# Side-chain substitutions in a minibinder against a rubrerythrin-domain protein

The site on this Eubacteriales rubrerythrin diiron-binding domain-containing protein is largely helical, with aromatic and aliphatic side chains lying among charged ones. A binder must cover the nonpolar surface without burying those charges unpaired. All structures and effects on binding described here are computed, not measured.

Target sequence: MDALNYLYLALEDKIANQSFYNHFSVRITNPVVREFFTRLRDEEMAHISALQKEIIAIEAKPFPVNIISPKFKV

Starting binder, 88 residues: DDDEAERLVDAYDARFRRIIRRMAREADSEESIRRFARRLRALFFALGDEIARLAEEGGDDDIDDILFEYREHAARRPSFAFVRRLEQ

The two are predicted to dock like this:
Amino acid sequence: MDALNYLYLALEDKIANQSFYNHFSVRITNPVVREFFTRLRDEEMAHISALQKEIIAIEAKPFPVNIISPKFKV
Amino acid sequence: DDDEAERLVDAYDARFRRIIRRMAREADSEESIRRFARRLRALFFALGDEIARLAEEGGDDDIDDILFEYREHAARRPSFAFVRRLEQ
Repeated sequence: MDALNYLYLALEDKIANQSFYNHFSVRITNPVVREFFTRLRDEEMAHISALQKEIIAIEAKPFPVNIISPKFKV
Repeated sequence: DDDEAERLVDAYDARFRRIIRRMAREADSEESIRRFARRLRALFFALGDEIARLAEEGGDDDIDDILFEYREHAARRPSFAFVRRLEQ
């Protein structure tokens, strides 16, 4: 397990969390609790974006520029 | 209650962002990744505890269903399965 692979797992979690909180935001009758789930749903979108930024930064290295040199030491 | 919900969401967001940024920059081993992953799981369950408290204070009859589904949701998360397996 490396950081990139874990961030992909966390990304999957947040996508599922958004749907999960949305489910409660339309089902709950108590307006205080419903609003809390609505805020959490919206916050998960921000978390998805934050994870994607970190993932993109790690993946920013293109397919090897020096094709004949398999050692990618940075 | 509305101010409290906002504070809870803001704290949740700030802690989440800090953990993932530090993991991306500082994690250099499976053990360090596991340490950050435990923090994310603890954050998720702390949020579940706050949801339960808010529902109980509001007298919400759905609280048992909410708690059950929250725990079932957590049990299905791949990132938490990683941490849970190592604790066994």

Each step substitutes binder residues in the parent sequence, the best design up to that point.

## Phenylalanine 16 to histidine, alanine 37 to glutamine, leucine 40 to phenylalanine

Predicted affinity for this variant drops sharply, and no reliable pose emerges. In the parent, Phe16 rests against target Lys14, His47 and Leu51, while Ala37 and Leu40 meet target Tyr6. Added polarity or crowding could disrupt either patch.

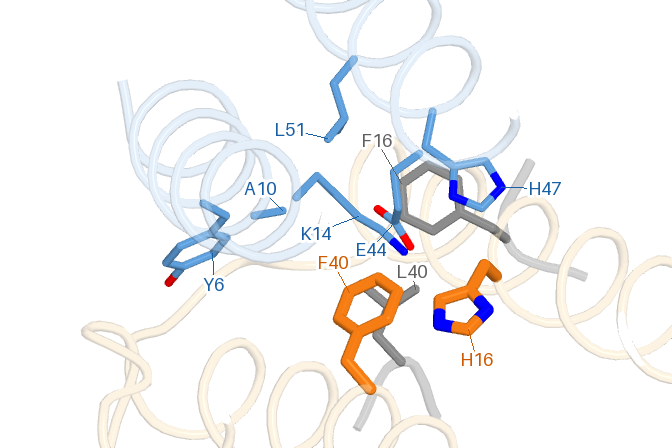
Phenylalanine 16 to histidine and leucine 40 to phenylalanine near target Tyr6, His47 and Leu51 (old side chains gray, new orange, target blue). Throughout, dashed lines are the polar contacts of just the one model drawn; the discussion ignores those that don't recur across predictions.

## Phenylalanine 16 to tyrosine, alanine 55 to aspartate

If these substitutions are introduced, binding is expected to weaken greatly. The complex cannot be modelled confidently. Both add polar groups near nonpolar surface: a hydroxyl at the position facing target Leu51, and a carboxylate where Ala55 grazes target Val33.

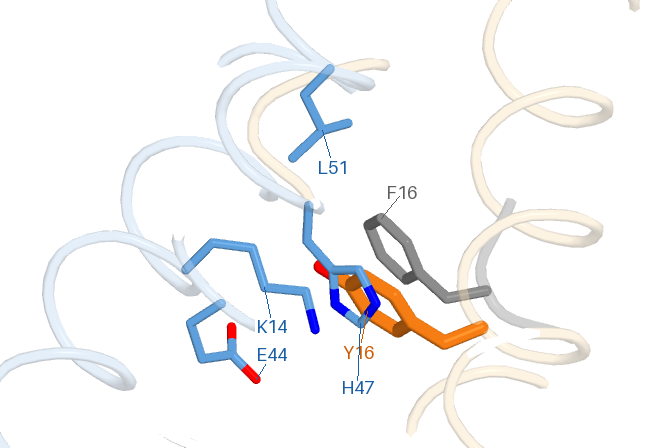
Phenylalanine 16 to tyrosine, overlaid on the parent pose, near target Lys14, His47 and Leu51.

## Tyrosine 12 to glutamate, arginine 21 to phenylalanine, arginine 77 to lysine

In our computational screen, this combination is predicted to weaken binding severely, leaving the pose uncertain. The parent's Tyr12 hydrogen-bonds to target Lys14 and Glu44 and lies against Leu40 and His47. Glutamate removes that ring and adds negative charge near target acids, a plausible but unisolated cause.

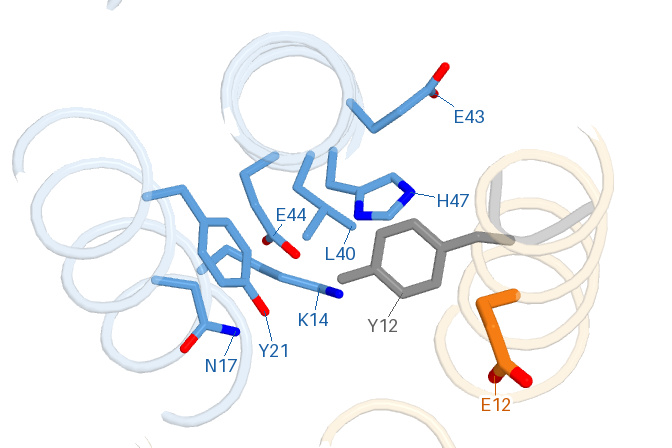
Tyrosine 12 to glutamate near target Lys14, Leu40, Glu44 and His47.

## Aspartate 13 to glutamate, arginine 21 to asparagine, glutamate 69 to lysine

The predicted effect on binding is strongly unfavorable, with no dependable pose. Lysine replaces the salt bridge from binder Glu69 to target Arg27 with possible repulsion. Binder Asp13, which hydrogen-bonds to target His47, lengthens while keeping its charge near target Glu43.

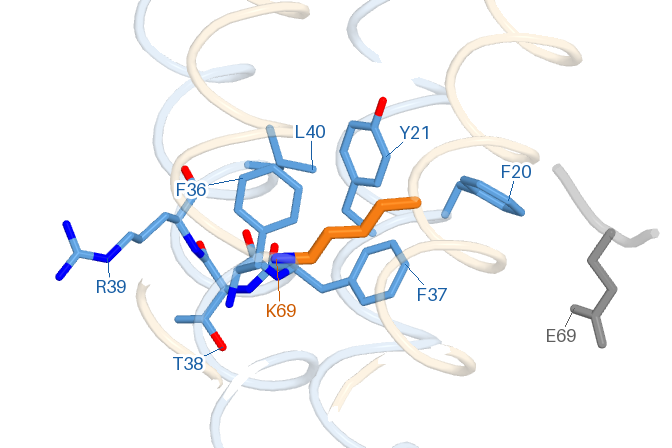
Glutamate 69 to lysine, overlaid on the parent pose, with target Phe20, Tyr21 and Phe37.

## Valine 9 to isoleucine, phenylalanine 16 to isoleucine, phenylalanine 44 to leucine

The computed consequence is much weaker binding, without a trustworthy pose. The parent's Val9 contacts target Phe36, Leu40 and Glu43, and its Phe44 only brushes target Asn17 and Tyr21. All three replacements are nonpolar, so shape, perhaps the loss of flat rings, may matter.

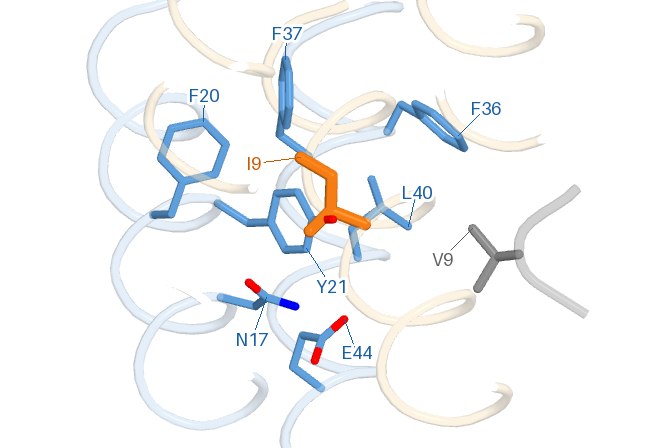
Valine 9 to isoleucine, overlaid on the parent pose, with target Phe36, Phe37 and Leu40.

## Histidine 73 to asparagine, arginine 77 to glutamine, serine 79 to leucine

Predicted affinity falls steeply, and the binder's placement is unresolved. In the parent, His73 hydrogen-bonds to target Asn17, Arg77 lies against target Asp13, and Ser79 hydrogen-bonds to that aspartate. Leucine cannot replace the serine's bond and may crowd target Tyr6 and Leu9.

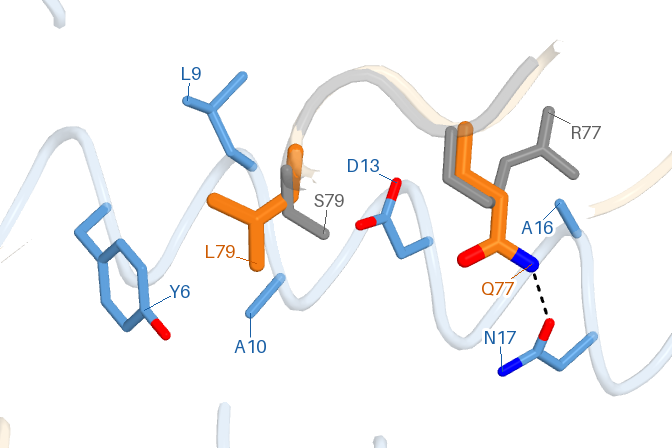
Serine 79 to leucine and arginine 77 to glutamine near target Tyr6, Leu9 and Asp13.

## Valine 9 to isoleucine, glycine 58 to tyrosine, proline 78 to arginine

With these substitutions, binding is expected to improve greatly, and the variant becomes the parent sequence. Ile9 keeps the valine's contacts and reaches target Arg39. Tyr58 retains the backbone hydrogen bond to target Asn30 and adds packing against Val32. Where proline made only glancing contact, Arg78 lies along target Leu9, pairs with Glu12 and forms a backbone hydrogen bond with Asp13.

Each extends the interface, so the credit cannot be divided. Isoleucine 9 is tolerated here, which suggests that the phenylalanine replacements account for its earlier poor showing.

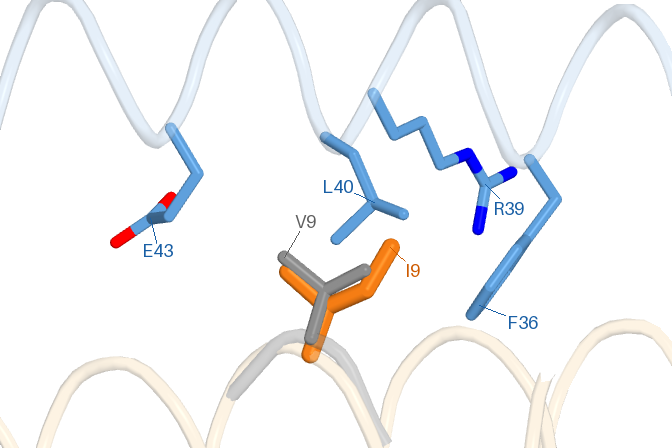
Valine 9 to isoleucine against target Phe36, Arg39, Leu40 and Glu43.

## Phenylalanine 44 to histidine, aspartate 62 to glutamate

Our screen predicts that this pair weakens binding greatly. His44 skims target Asn17 and Tyr21 as phenylalanine does, and Glu62 gains contact with target Ile28. These contacts do not explain the loss, although Phe44 may support the binder's own fold.

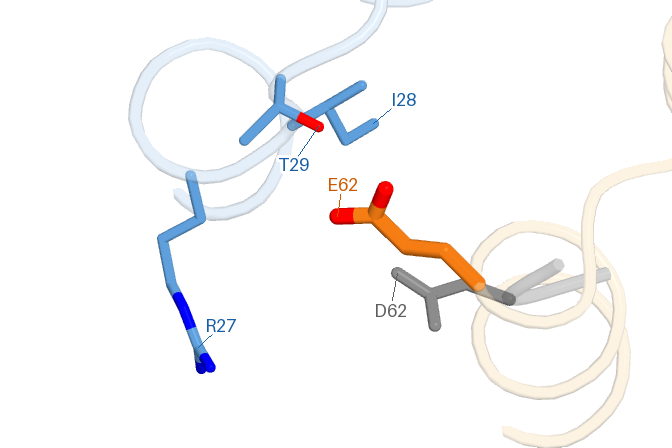
Aspartate 62 to glutamate beside target Arg27, Ile28 and Thr29.

## Aspartate 3 to glutamate, arginine 77 to glutamine

The predicted effect is essentially null, and the parent sequence is retained. Binder position 3 has no stable target contact with either acid. Gln77 stays against target Asp13 and trades the salt bridge for a hydrogen bond to target Asn17, which may compensate.

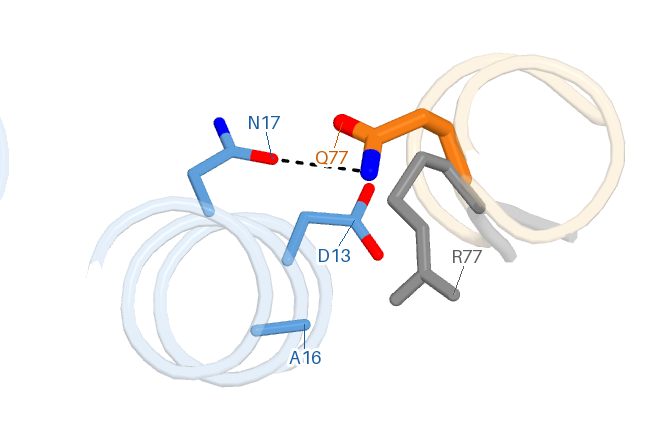
Arginine 77 to glutamine beside target Asp13, Ala16 and Asn17.

## Alanine 5 to methionine, arginine 17 to tryptophan, tyrosine 70 to valine

The modelled consequence is greatly weakened binding, with no credible pose. The parent's Ala5 sits against target Phe36, Arg17 grazes target Ala46 and Ala50, and Tyr70 packs against target Phe20. The first two substitutions may add too much bulk, while the third removes a ring.

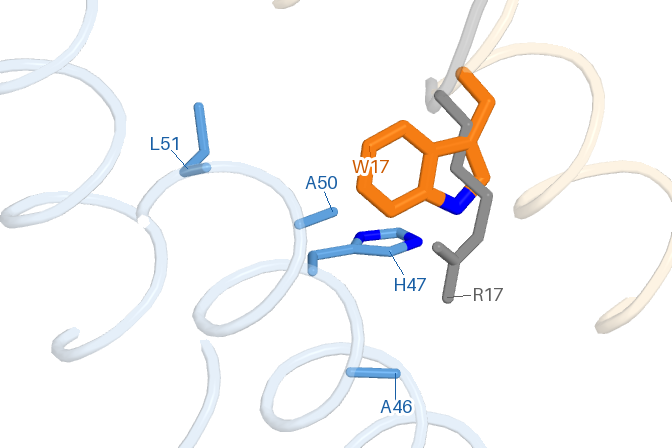
Arginine 17 to tryptophan, overlaid on the parent pose, near target Ala46, His47 and Ala50.

## Aspartate 1 to methionine, histidine 73 to leucine

Predicted affinity rises, and both substitutions are carried forward. Met1 lies against target Glu35, Phe36 and Arg39, where aspartate has no steady partner. Leu73 gives up the hydrogen bond to target Asn17 but keeps contact with Ala16 and Phe20, nonpolar neighbors that plausibly suit it. Elsewhere, binder Glu6 gains a salt bridge to target Arg39, and binder Glu69 loses its own to target Arg27.

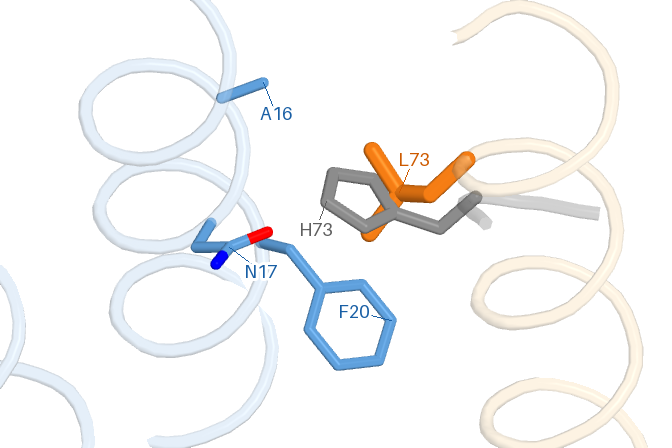
Histidine 73 to leucine against target Ala16, Asn17 and Phe20.

## Alanine 24 to glutamate, leucine 47 to phenylalanine, tyrosine 70 to leucine

If these substitutions are made, binding is expected to weaken sharply. No convincing pose is found. Glu24 would bring a like charge to target Glu54, Phe47 could crowd target Leu40, and Leu70 offers target Phe20 no aromatic partner.

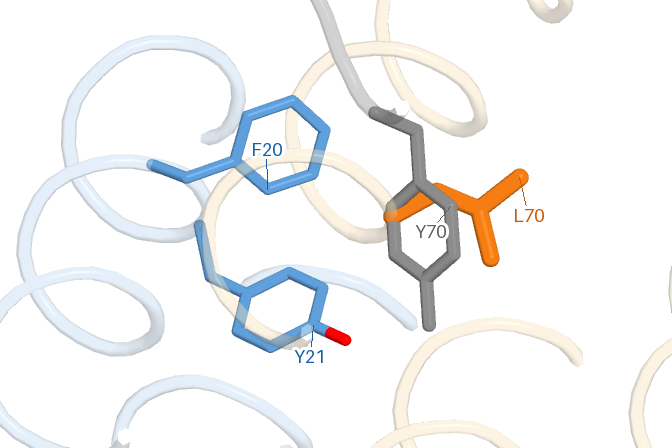
Tyrosine 70 to leucine, overlaid on the parent pose, near target Phe20 and Tyr21.

## Arginine 21 to serine, alanine 24 to valine, phenylalanine 44 to leucine

Our screen predicts far weaker binding for this variant and cannot place it reliably. The parent's Ala24 abuts target Glu54, and its Arg21 and Phe44 make only marginal target contact. Serine and valine favor helices less than the residues they replace, so the fold may suffer.

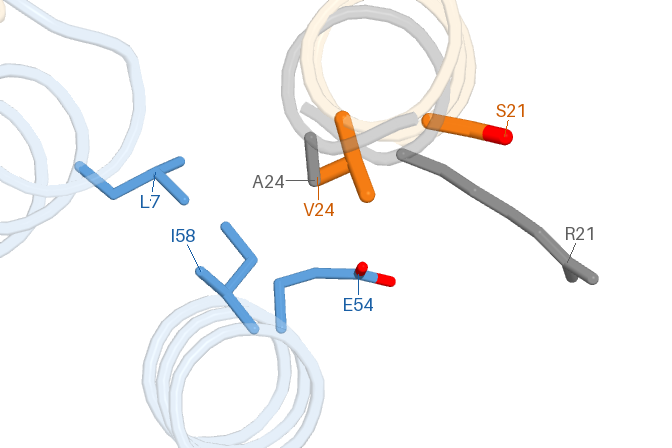
Alanine 24 to valine and arginine 21 to serine, overlaid on the parent pose, near target Leu7, Glu54 and Ile58.

## Methionine 23 to isoleucine, aspartate 28 to proline, tyrosine 70 to histidine

The predicted effect is favorable, and this variant becomes the parent sequence. Ile23 keeps methionine's contacts with target Tyr6 and Leu7 and adds Ala3. His70 preserves a ring against target Phe20. Pro28, like the aspartate, has no lasting target contact but might stiffen its loop. Binder Asp10 also gains a salt bridge to target Arg39.

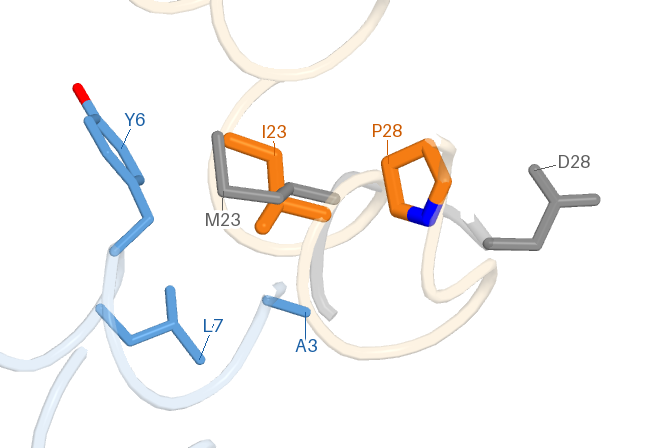
Methionine 23 to isoleucine and aspartate 28 to proline, with target Ala3, Tyr6 and Leu7.

## Alanine 37 to arginine, tyrosine 58 to tryptophan, arginine 77 to lysine

The computed consequence is weakened binding. The pose shifts: Arg37 contacts target Leu9 instead of Tyr6, and Trp58 exchanges target Asn30 and Val32 for Val33 and Phe36. Lys77 keeps arginine's polar bonds to target Asp13 and Asn17, so the bulkier residues at 37 and 58 seem likelier causes.

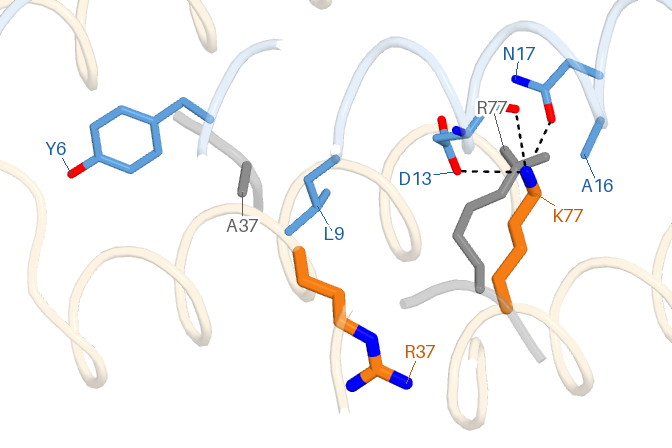
Arginine 77 to lysine and alanine 37 to arginine near target Tyr6, Leu9, Asp13 and Asn17.

## Phenylalanine 16 to histidine, arginine 21 to glutamate, arginine 78 to isoleucine

Predicted affinity declines steeply, and no pose is well supported. Histidine again replaces the nonpolar ring against target Leu51, Glu21 puts an acid near target Glu54, and Ile78 cannot form a salt bridge with target Glu12.

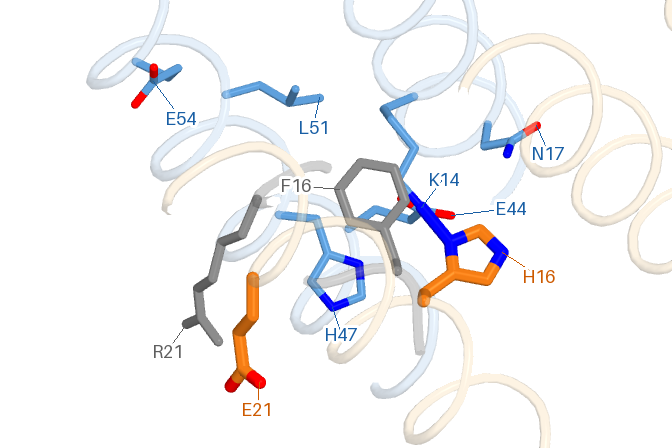
Phenylalanine 16 to histidine and arginine 21 to glutamate near target His47, Leu51 and Glu54.

## Tyrosine 12 to threonine, alanine 24 to leucine, alanine 37 to histidine

With these substitutions, binding is expected to weaken greatly. Leu24 and His37 still meet target Glu54 and Tyr6, respectively. Thr12, probably too short, loses the tyrosine's hydrogen bonds to target Lys14 and Glu44 and all its packing. The salt bridge from binder Asp10 to target Arg39 also disappears.

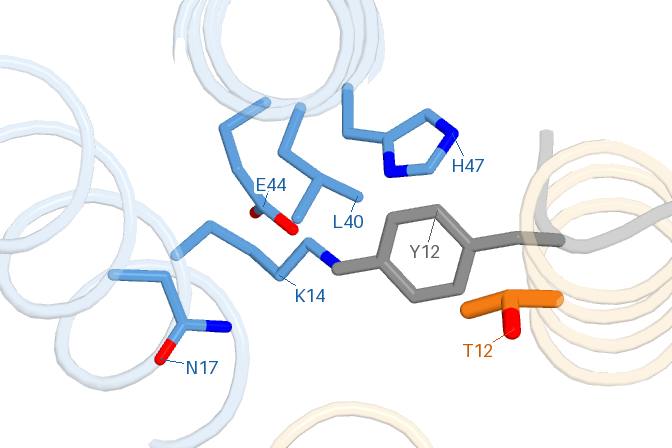
Tyrosine 12 to threonine near target Lys14, Leu40, Glu44 and His47.

## Glutamate 50 to leucine, arginine 77 to asparagine, phenylalanine 82 to tyrosine

Our screen predicts much weaker binding for this combination. Leu50 still contacts target Phe36, and Tyr82 still contacts target Met1 and Tyr6. Asn77 loses the salt bridge and backbone hydrogen bond to target Asp13, but glutamine's earlier neutral result suggests that lost charge alone is insufficient explanation. Binder Tyr12 also loses packing against target Leu40 and Glu44.

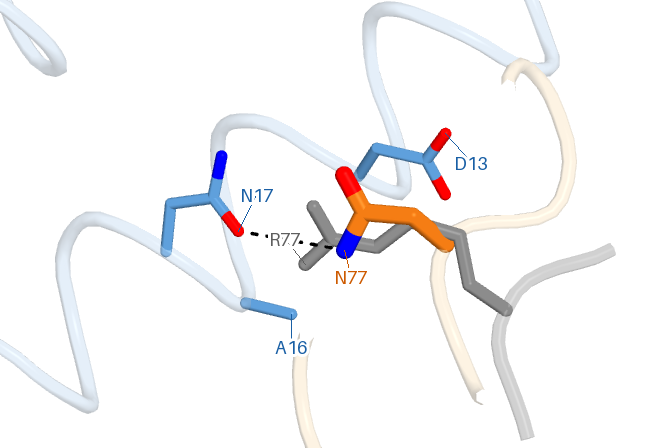
Arginine 77 to asparagine beside target Asp13, Ala16 and Asn17.

## The resulting design and the target's preferences

The best design carries Met1, Ile9, Ile23, Pro28, Tyr58, His70, Leu73 and Arg78. Its interface is modelled confidently, and it is predicted to bind far better than the starting sequence.

Final binder: MDDEAERLIDAYDARFRRIIRRIAREAPSEESIRRFARRLRALFFALGDEIARLAEEYGDDDIDDILFEHRELAARRRSFAFVRRLEQ

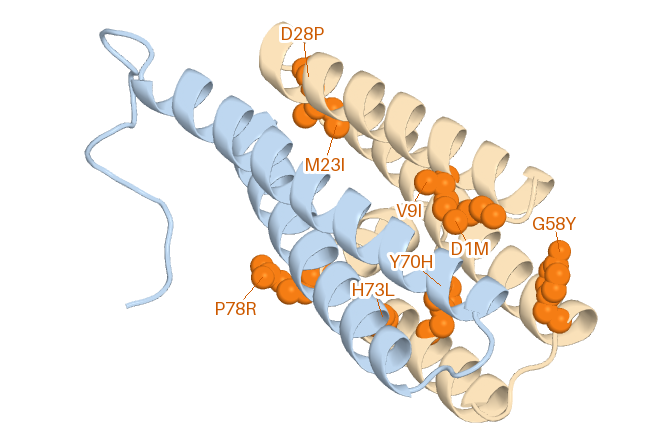
The final complex, with the target pale blue, the binder pale orange and side chains that differ from the start as orange spheres.

Because substitutions come in groups, preferences at single positions are inferences. The predictions favor nonpolar coverage of target Phe36 and Leu40 by binder Met1, Ile9, Leu47, Ile51 and Leu54, and of target Tyr6 by Ile23, Ile33, Leu40, Phe82 and a small Ala37. At target Phe20, they favor a ring at binder position 70 and accept leucine at 73.

Binder Tyr12 offers both a ring and a hydroxyl to the surface around target Lys14 and Glu44, with Phe16 covering target Leu51 alongside. Tyr58 extends the interface to target Val32. Complementary charges complete it: binder Arg78 with target Glu12, Asp10 with target Arg39, and Asp62 and Asp65 with target Arg27. Binder position 77 appears to suit a long polar side chain facing target Asp13 and Asn17.

The predictions disfavor variants that replace binder Tyr12, Phe16 or Phe44, enlarge Ala24 or Ala37, or remove Arg21 near target Glu54.